# A three-helix minibinder on a DUF2690 surface

The surface that this binder covers is made mostly of loops, with a few strand residues alongside. A methionine, a phenylalanine and a tryptophan lie there among small polar and charged side chains. It belongs to a DUF2690 domain-containing protein from Streptosporangiales, and the binder is a 63-residue miniprotein with three helices.

Target sequence: MKLRVAATAIGAAAVTLLAGSPAHAQAALKPYDHQDPYRSGCGNSARVVRTAAIKTRFNDKVGTVKLMWSGKCKTNWTEITTMSSASGTIRVYRNGAYDTFQFKKGNGGRHWGNMLYANNVCAWGSASVQWNGGRGGQTGTGTTSKACG

Starting binder: MADIDESKLSPIEREMLQKFRERGGDEAAEIFLSFVEQMAAGDGPLSPEFQQRYEEARRRARA

Modelled complex:
Amino acid sequence: MKLRVAATAIGAAAVTLLAGSPAHAQAALKPYDHQDPYRSGCGNSARVVRTAAIKTRFNDKVGTVKLMWSGKCKTNWTEITTMSSASGTIRVYRNGAYDTFQFKKGNGGRHWGNMLYANNVCAWGSASVQWNGGRGGQTGTGTTSKACG
Amino acid sequence: MADIDESKLSPIEREMLQKFRERGGDEAAEIFLSFVEQMAAGDGPLSPEFQQRYEEARRRARA
């Protein structure tokens, strides 16, 4: 019954939505989006739901990407362990959104990024790391499979 | 010779040290530990000579 009204409401609300259309970069934020999982308390219920190796172009394992899940907050974020001197980028994705977090060397090679709300959607994580300025192939990437559901 | 506290290595660095030692002996393990020490010190790029020795030890660790 509301299907044609939903399309028509987009037509009439498209007058309103066209005036306030945020479709470019401002997709509606979800709870906890882009917040630190541990400062928010969401990390208190953290579980690992996917893993992947971080590998160099020579197929050498140099770390692990972990896709994390908070049952309390219904969020995903990405954690890594890697070379202790590495810096780089950590990302978490859901359909229609992502978060990018840059990290500097330290913390014994353990780092994490910010959350995305991901209740009942697919999410996955990735990382790109480097050490020694990336010289001599001292870079690595890793991407998890999707966790849905 | 490197004087590194192995307890301070990250988990992946400990795995790599084991592989270097298994495939290239104590010499390769020392090269790996020196690499970690130099990266931790933040002294800039490795010397070309050291980098070549490290890359050779790394290739042996893969075999």

All structures and outcomes here come from a computational model, and none has been confirmed by measurement. Each mutant is made from the template, the best design so far, and compared with it. Mutations always refer to the binder, and target residues are marked as such.

## Helix 1 and the target's M83 loop

The first mutant is M16D, in helix 1, where the methionine rests against target M83. It ranks far lower than the template, and the model cannot place it reliably on the target. A short, charged aspartate is probably a poor partner for methionine, and it may also be repelled by target D60.

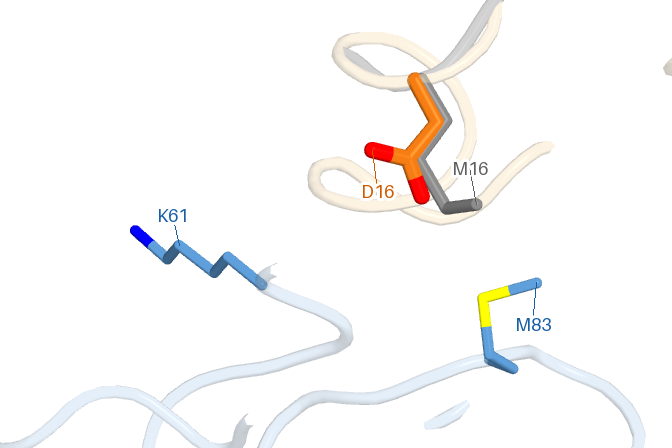
M16D is overlaid on the template's pose near target K61 and M83, with the old side chain in gray, the new one in orange and target residues in blue. Each close-up shows one of several predicted models, with close polar atoms joined by dashes; the text goes by what most predictions agree on, which may be fewer bonds.

In M16K+F32N+R58K, two of the replaced residues, M16 and F32 of helix 2, lie against target M83. The third, R58 of helix 3, contacts target F58, forms a salt bridge with target D60 and hydrogen-bonds to the backbone of target G136. The predicted effect is strongly negative, with no dependable pose. Stripping two hydrophobic partners from target M83 is a plausible cause, though the three changes cannot be separated.

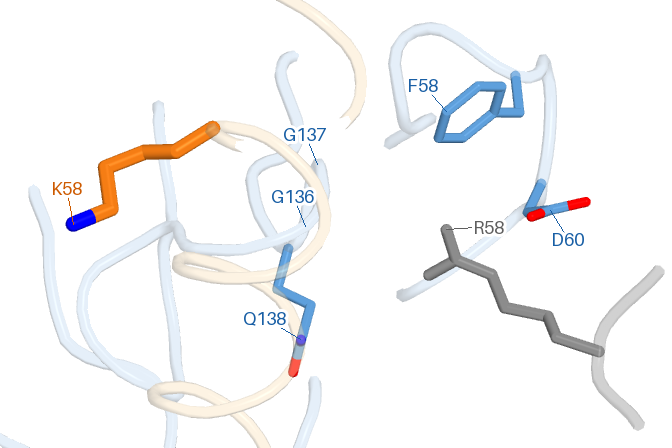
R58K is set into the template's pose beside target F58, D60 and G136.

E13L+L46S+Q51I replaces a helix 1 glutamate that packs against target M83 and S84 and hydrogen-bonds to both the backbone and side chain of that serine. Loop residue L46 only grazes target N132, as Q51 of helix 3 does target R135 and G136. The calculation heavily disfavors this mutant and settles on no binding mode. A leucine side chain cannot make hydrogen bonds, so E13L is the natural suspect, though an unproven one.

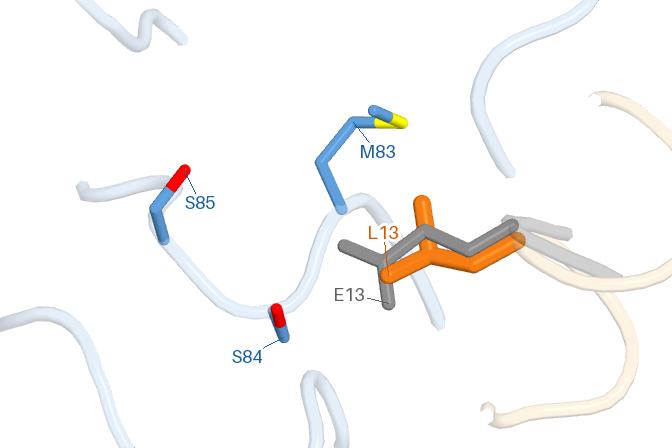
E13L is overlaid near target M83, S84 and S85.

E15W+M16L+L46A alters the contact between M16 and target M83, along with two light touches: E15 of helix 1 on target K61, and L46 on target N132. The modelled interface deteriorates sharply, and the binder's position becomes uncertain. Leucine keeps position 16 hydrophobic but is branched and shorter than methionine. Its fit could be at fault, as could either accompanying change.

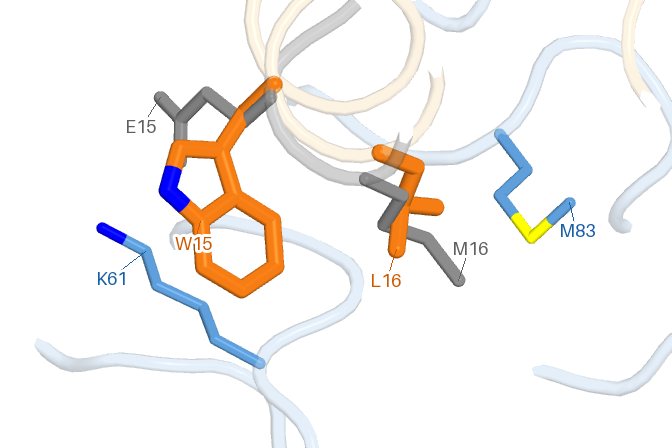
M16L and E15W are shown with target K61 and M83.

E13F+E15K+M39Q removes the glutamate bonded to target S84 and the one near target K61. It also replaces M39 of helix 2, which lies on target S85 and N132 and makes a backbone hydrogen bond to target K105. The combination is predicted to be highly deleterious, and no clear pose emerges. Phenylalanine cannot supply the hydrogen bonds of E13, while lysine at 15 would bring like charges together. Either may contribute, as may the more polar residue at 39.

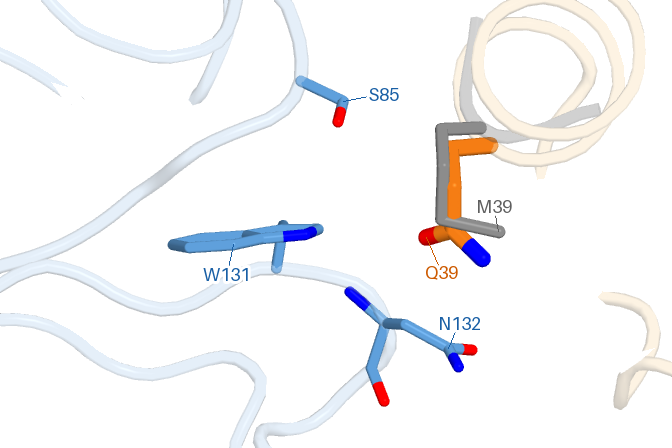
M39Q is placed in the template's pose near target S85, W131 and N132.

E13K+F35G+L46I changes E13 again, together with F35 of helix 2, which leans on target W131, and L46 at the edge of target N132. This mutant ranks much lower and lacks a trustworthy placement. Lysine cannot accept hydrogen bonds as a carboxylate does, and glycine tends to loosen a helix, so there are at least two possible explanations.

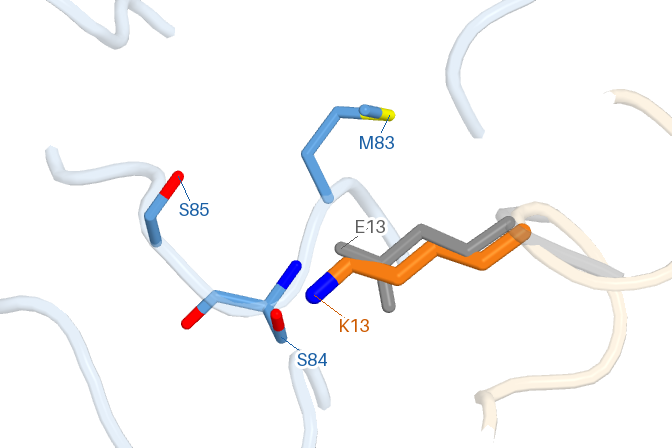
E13K is overlaid beside target M83, S84 and S85.

S10K acts alone on the loop leading into helix 1, where the serine hydrogen-bonds to the backbone of target T82. The predicted effect is large and negative, and the model loses its defined pose. A serine this close to the target's main chain probably leaves little room for a long lysine. It may also cap the start of the helix, a job lysine does poorly.

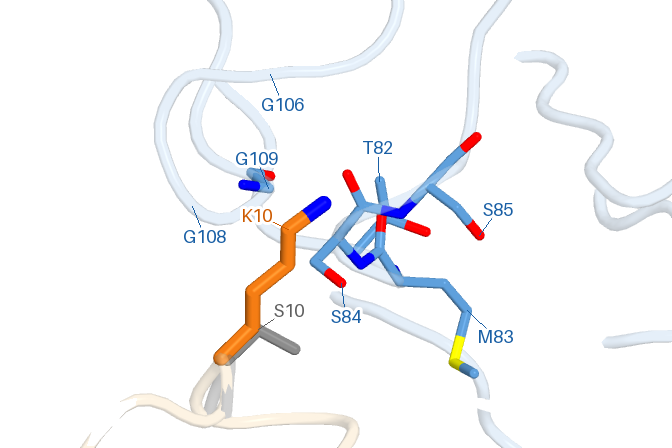
S10K is set into the template's pose near target T82, M83, S84 and G108.

## Side contacts at the target's W131 and K61

F35Q exchanges the aromatic ring on target W131 for an amide. The mutation is predicted to be neutral, and the template stays. Q35 only brushes target W131 and Q138, while binder Q51 gains a hydrogen bond to target N132. Either the aromatic contact is worth little in this pose or the new bond makes up for it.

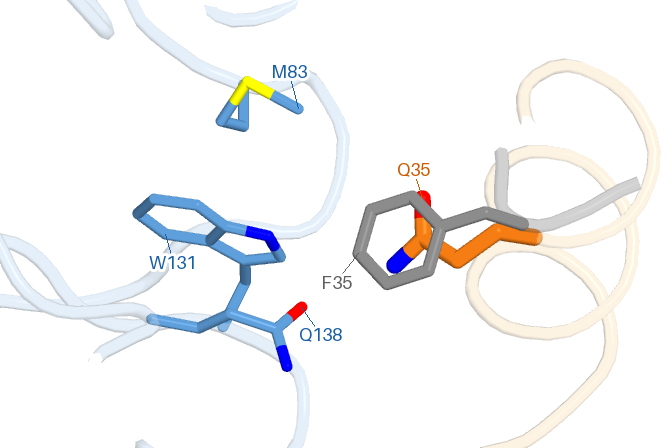
F35Q is shown with target M83, W131 and Q138.

E15W, now on its own, replaces the glutamate that just reaches target K61. It ranks lower, and its pose is uncertain. So light a contact does not readily explain the result, although an acid near a lysine may offer an attraction that tryptophan lacks. The drop is smaller than for E15W+M16L+L46A, suggesting that the other mutations added to that loss.

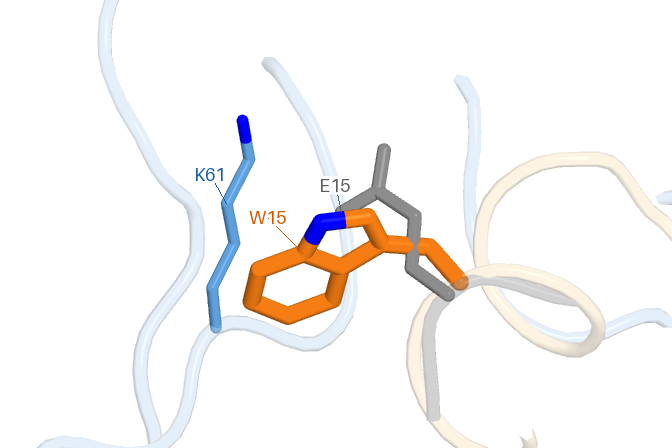
E15W is shown next to target K61.

## The target's F58 to K61 loop and its neighbors

R58M replaces the helix 3 arginine that engages target F58, D60 and G136. The calculation favors it, and this mutant becomes the template. M58 makes only a faint contact with target D60, and the arginine's salt bridge and hydrogen bond are gone. The contacts do not account for the gain, but they do show that a modelled salt bridge is no guarantee of a higher rank.

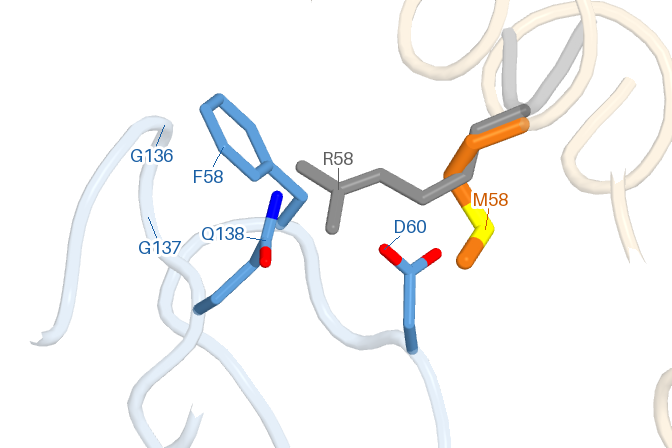
R58M is shown with target F58, D60 and G136.

E13R+E15M+E55V removes three acids: E13 on target M83 and S84, E15 near target K61, and E55 of helix 3, which skims target G136. The modelled interface deteriorates severely, leaving no reliable pose. Arginine donates hydrogen bonds where glutamate accepts them, so it may not suit target S84. Every replacement of E13 so far accompanies a large loss, although always alongside other mutations.

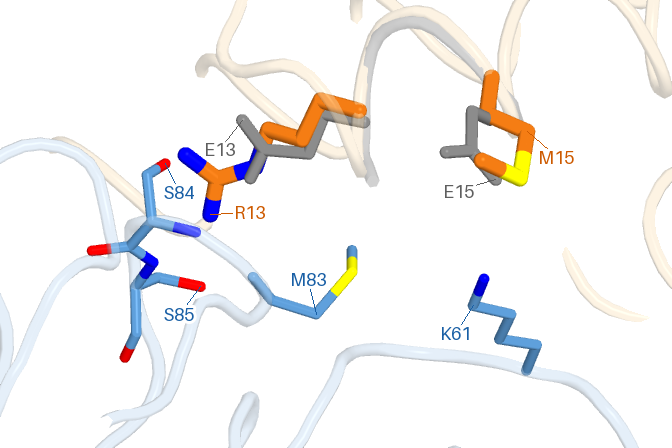
E13R and E15M are overlaid on the template's pose near target K61, M83 and S84.

M16K puts a lysine in place of the methionine on target M83, this time as a single change. The predicted effect is negative, and the template is kept. K16 forms a salt bridge with target D60, binder M58 packs on that same aspartate, and binder M39 gains contact with target W131. However, M39 loses its hydrogen bond to target K105, and binder R62, just past helix 3, gives up its packing on target F58 and its own salt bridge with target D60. The new ion pair apparently does not repay these losses.

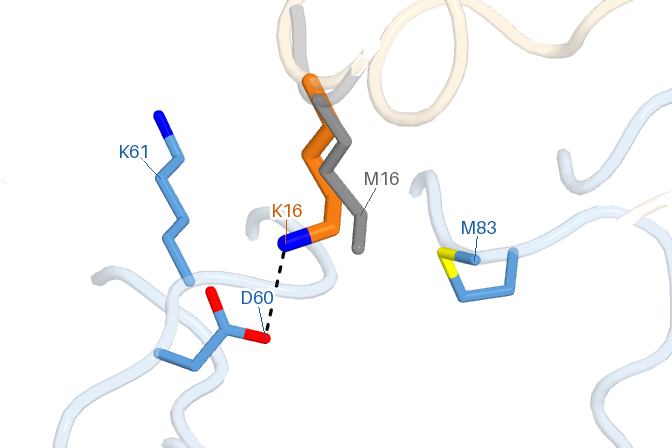
M16K is shown with target D60, K61 and M83.

I12Y+E15R+M58Q changes the helix 1 isoleucine that nestles among target K61, V62, G63, T82 and M83, plus the light contacts of E15 with target K61 and M58 with target D60. It is strongly disfavored by the calculation, which finds no convincing placement. Tyrosine may be too large for the isoleucine's niche, and arginine at 15 may repel target K61.

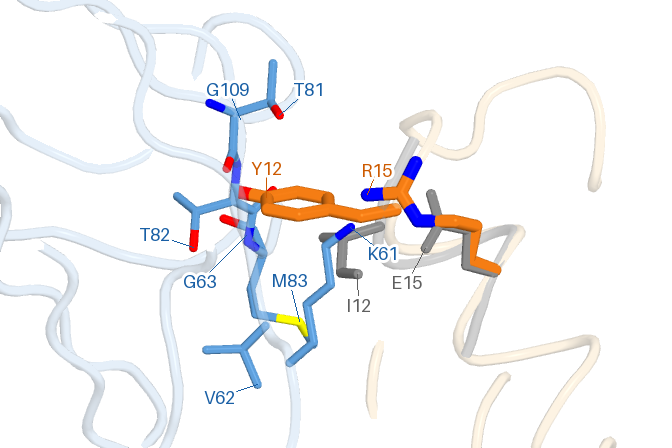
I12Y and E15R are overlaid near target K61, V62, G63, T82 and M83.

M16E again replaces the methionine that lies against target M83. The mutant ranks far lower, with its pose unresolved. Glutamate is longer than aspartate yet fares similarly, which points to charge more than length. Since a lysine here can reach target D60, an acid may well be repelled by it.

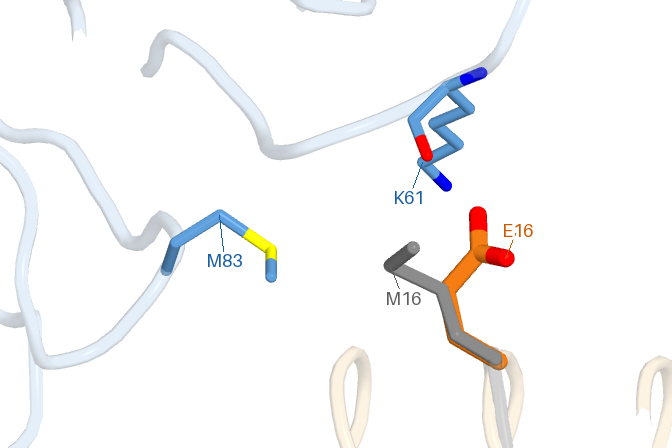
M16E is set into the template's pose near target K61 and M83.

M16K+E27R+M58R combines a lysine in place of the methionine on target M83, a charge reversal at helix 2 residue E27, which has no lasting target contact, and a return to arginine where M58 grazes target D60. The mutant is predicted to be highly beneficial and becomes the template.

The binder shifts on the target. K16 forms a salt bridge with target D60 and a hydrogen bond to the backbone of target K61. R58 also packs and pairs with target D60, and hydrogen-bonds to the backbone of target F58 and N59. Binder F35 moves from target W131 and Q138 onto target M83, and S10 gains packing on target S84. M39 picks up target W131 and loses its bond to target K105.

The two basic residues plausibly grip the D60 loop together while F35 takes over from M16 on target M83. R27 still has no persistent contact, but it could act through the fold or overall charge. No mutation can take sole credit: M16K alone ranks lower beside M58, and arginine at 58 ranks below methionine beside M16.

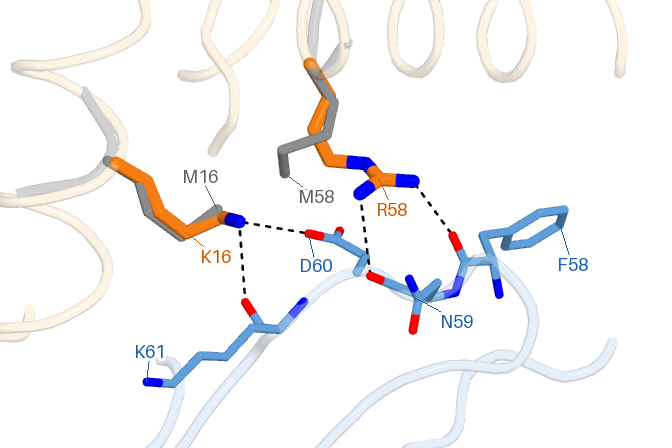
M58R and M16K are shown with target F58, N59, D60 and K61.

## The I12 niche and the approach to the target's N132

I12T+M39W+G42L alters I12 in its niche between target K61 and M83, M39 on target W131 and Q138, and loop residue G42, which just meets target N132. The predicted effect is strongly negative, and no pose is well defined. Threonine may underfill the niche, while the two larger side chains may crowd the target. Their shares of the loss are unknown.

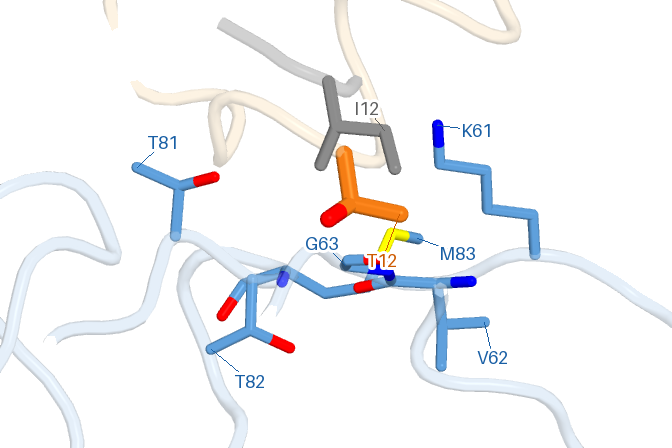
I12T is overlaid on the template's pose among target K61, V62, G63, T82 and M83.

G44I adds a branched side chain to the loop between helices 2 and 3, where glycine lightly touches target N132 and Q138. The modelled interface deteriorates greatly, and the placement becomes unreliable. These faint contacts say little about why. The loop may need a backbone shape that glycine allows, or there may be no room for isoleucine.

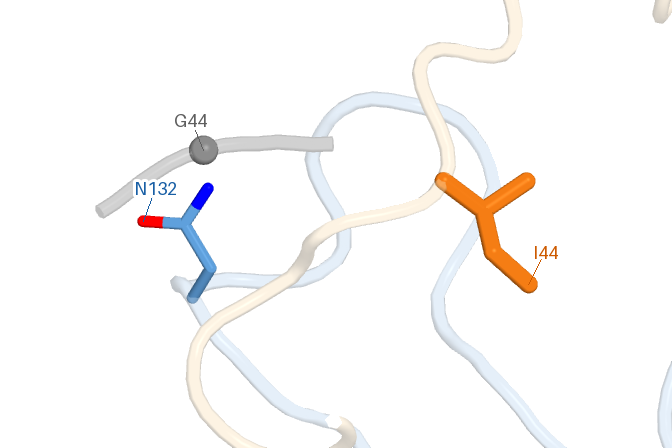
G44I is overlaid beside target N132.

K8A+F35H+D43E changes F35, now on target M83, and two loop residues at the margins, K8 near target S84 and D43 near target N132. This mutant ranks much lower and has no dependable binding mode. Polar histidine may cover target M83 less well than phenylalanine. The neutral F35Q result belongs to the earlier pose and need not apply here, but the loop changes could also be responsible.

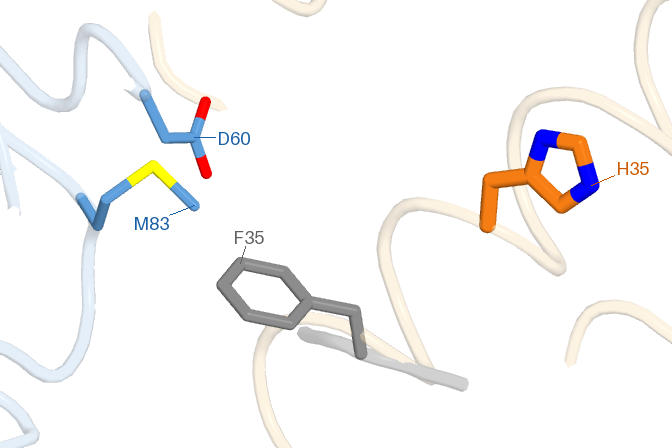
F35H is set into the template's pose near target D60 and M83.

## The interface as a whole

The best design is the M16K+E27R+M58R mutant. Because position 58 has returned to arginine, it differs from the start only by M16K+E27R. It ranks far higher than the starting binder, and its interface is predicted with confidence.

Best design: MADIDESKLSPIEREKLQKFRERGGDRAAEIFLSFVEQMAAGDGPLSPEFQQRYEEARRRARA

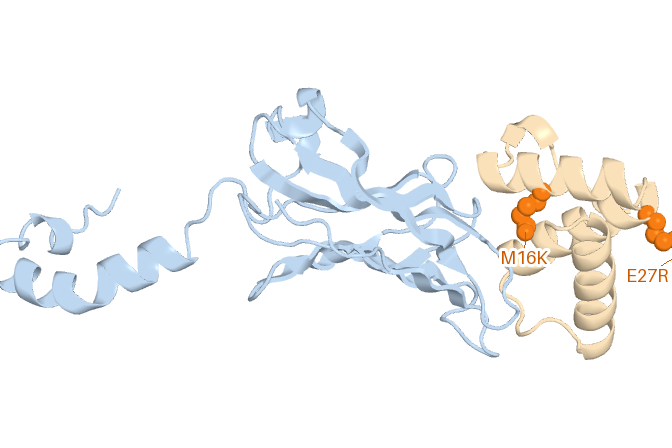
The whole complex is shown with the target in pale blue, the binder in pale orange and the side chains that differ from the start as orange spheres.

The predictions favor a binder that holds two neighboring patches. Around target T82, M83 and S84, they favor a small hydrogen-bonding serine at 10, a medium-sized hydrophobic isoleucine at 12 and a glutamate at 13, with F32 and F35 covering the target methionine. Of these preferences, only the one at 10 rests on a single mutation.

At the target's D60 loop, they favor lysine at 16 and arginine at 58 together, in a design that also carries R27. Both reach the aspartate and the nearby backbone. Binder Y54 adds a hydrogen bond to target D60, and Q51 and E55 pack against target F58. On the flank, binder M39 lies on target W131 and Q138, and P45 on target G136.

The calculations argue against an acid at 16, lysine at 10, tryptophan at 15 and isoleucine in place of G44, and less directly against replacing I12 or E13. A lightly touching position is not necessarily free to change, and a salt bridge is best judged together with the rest of the pose.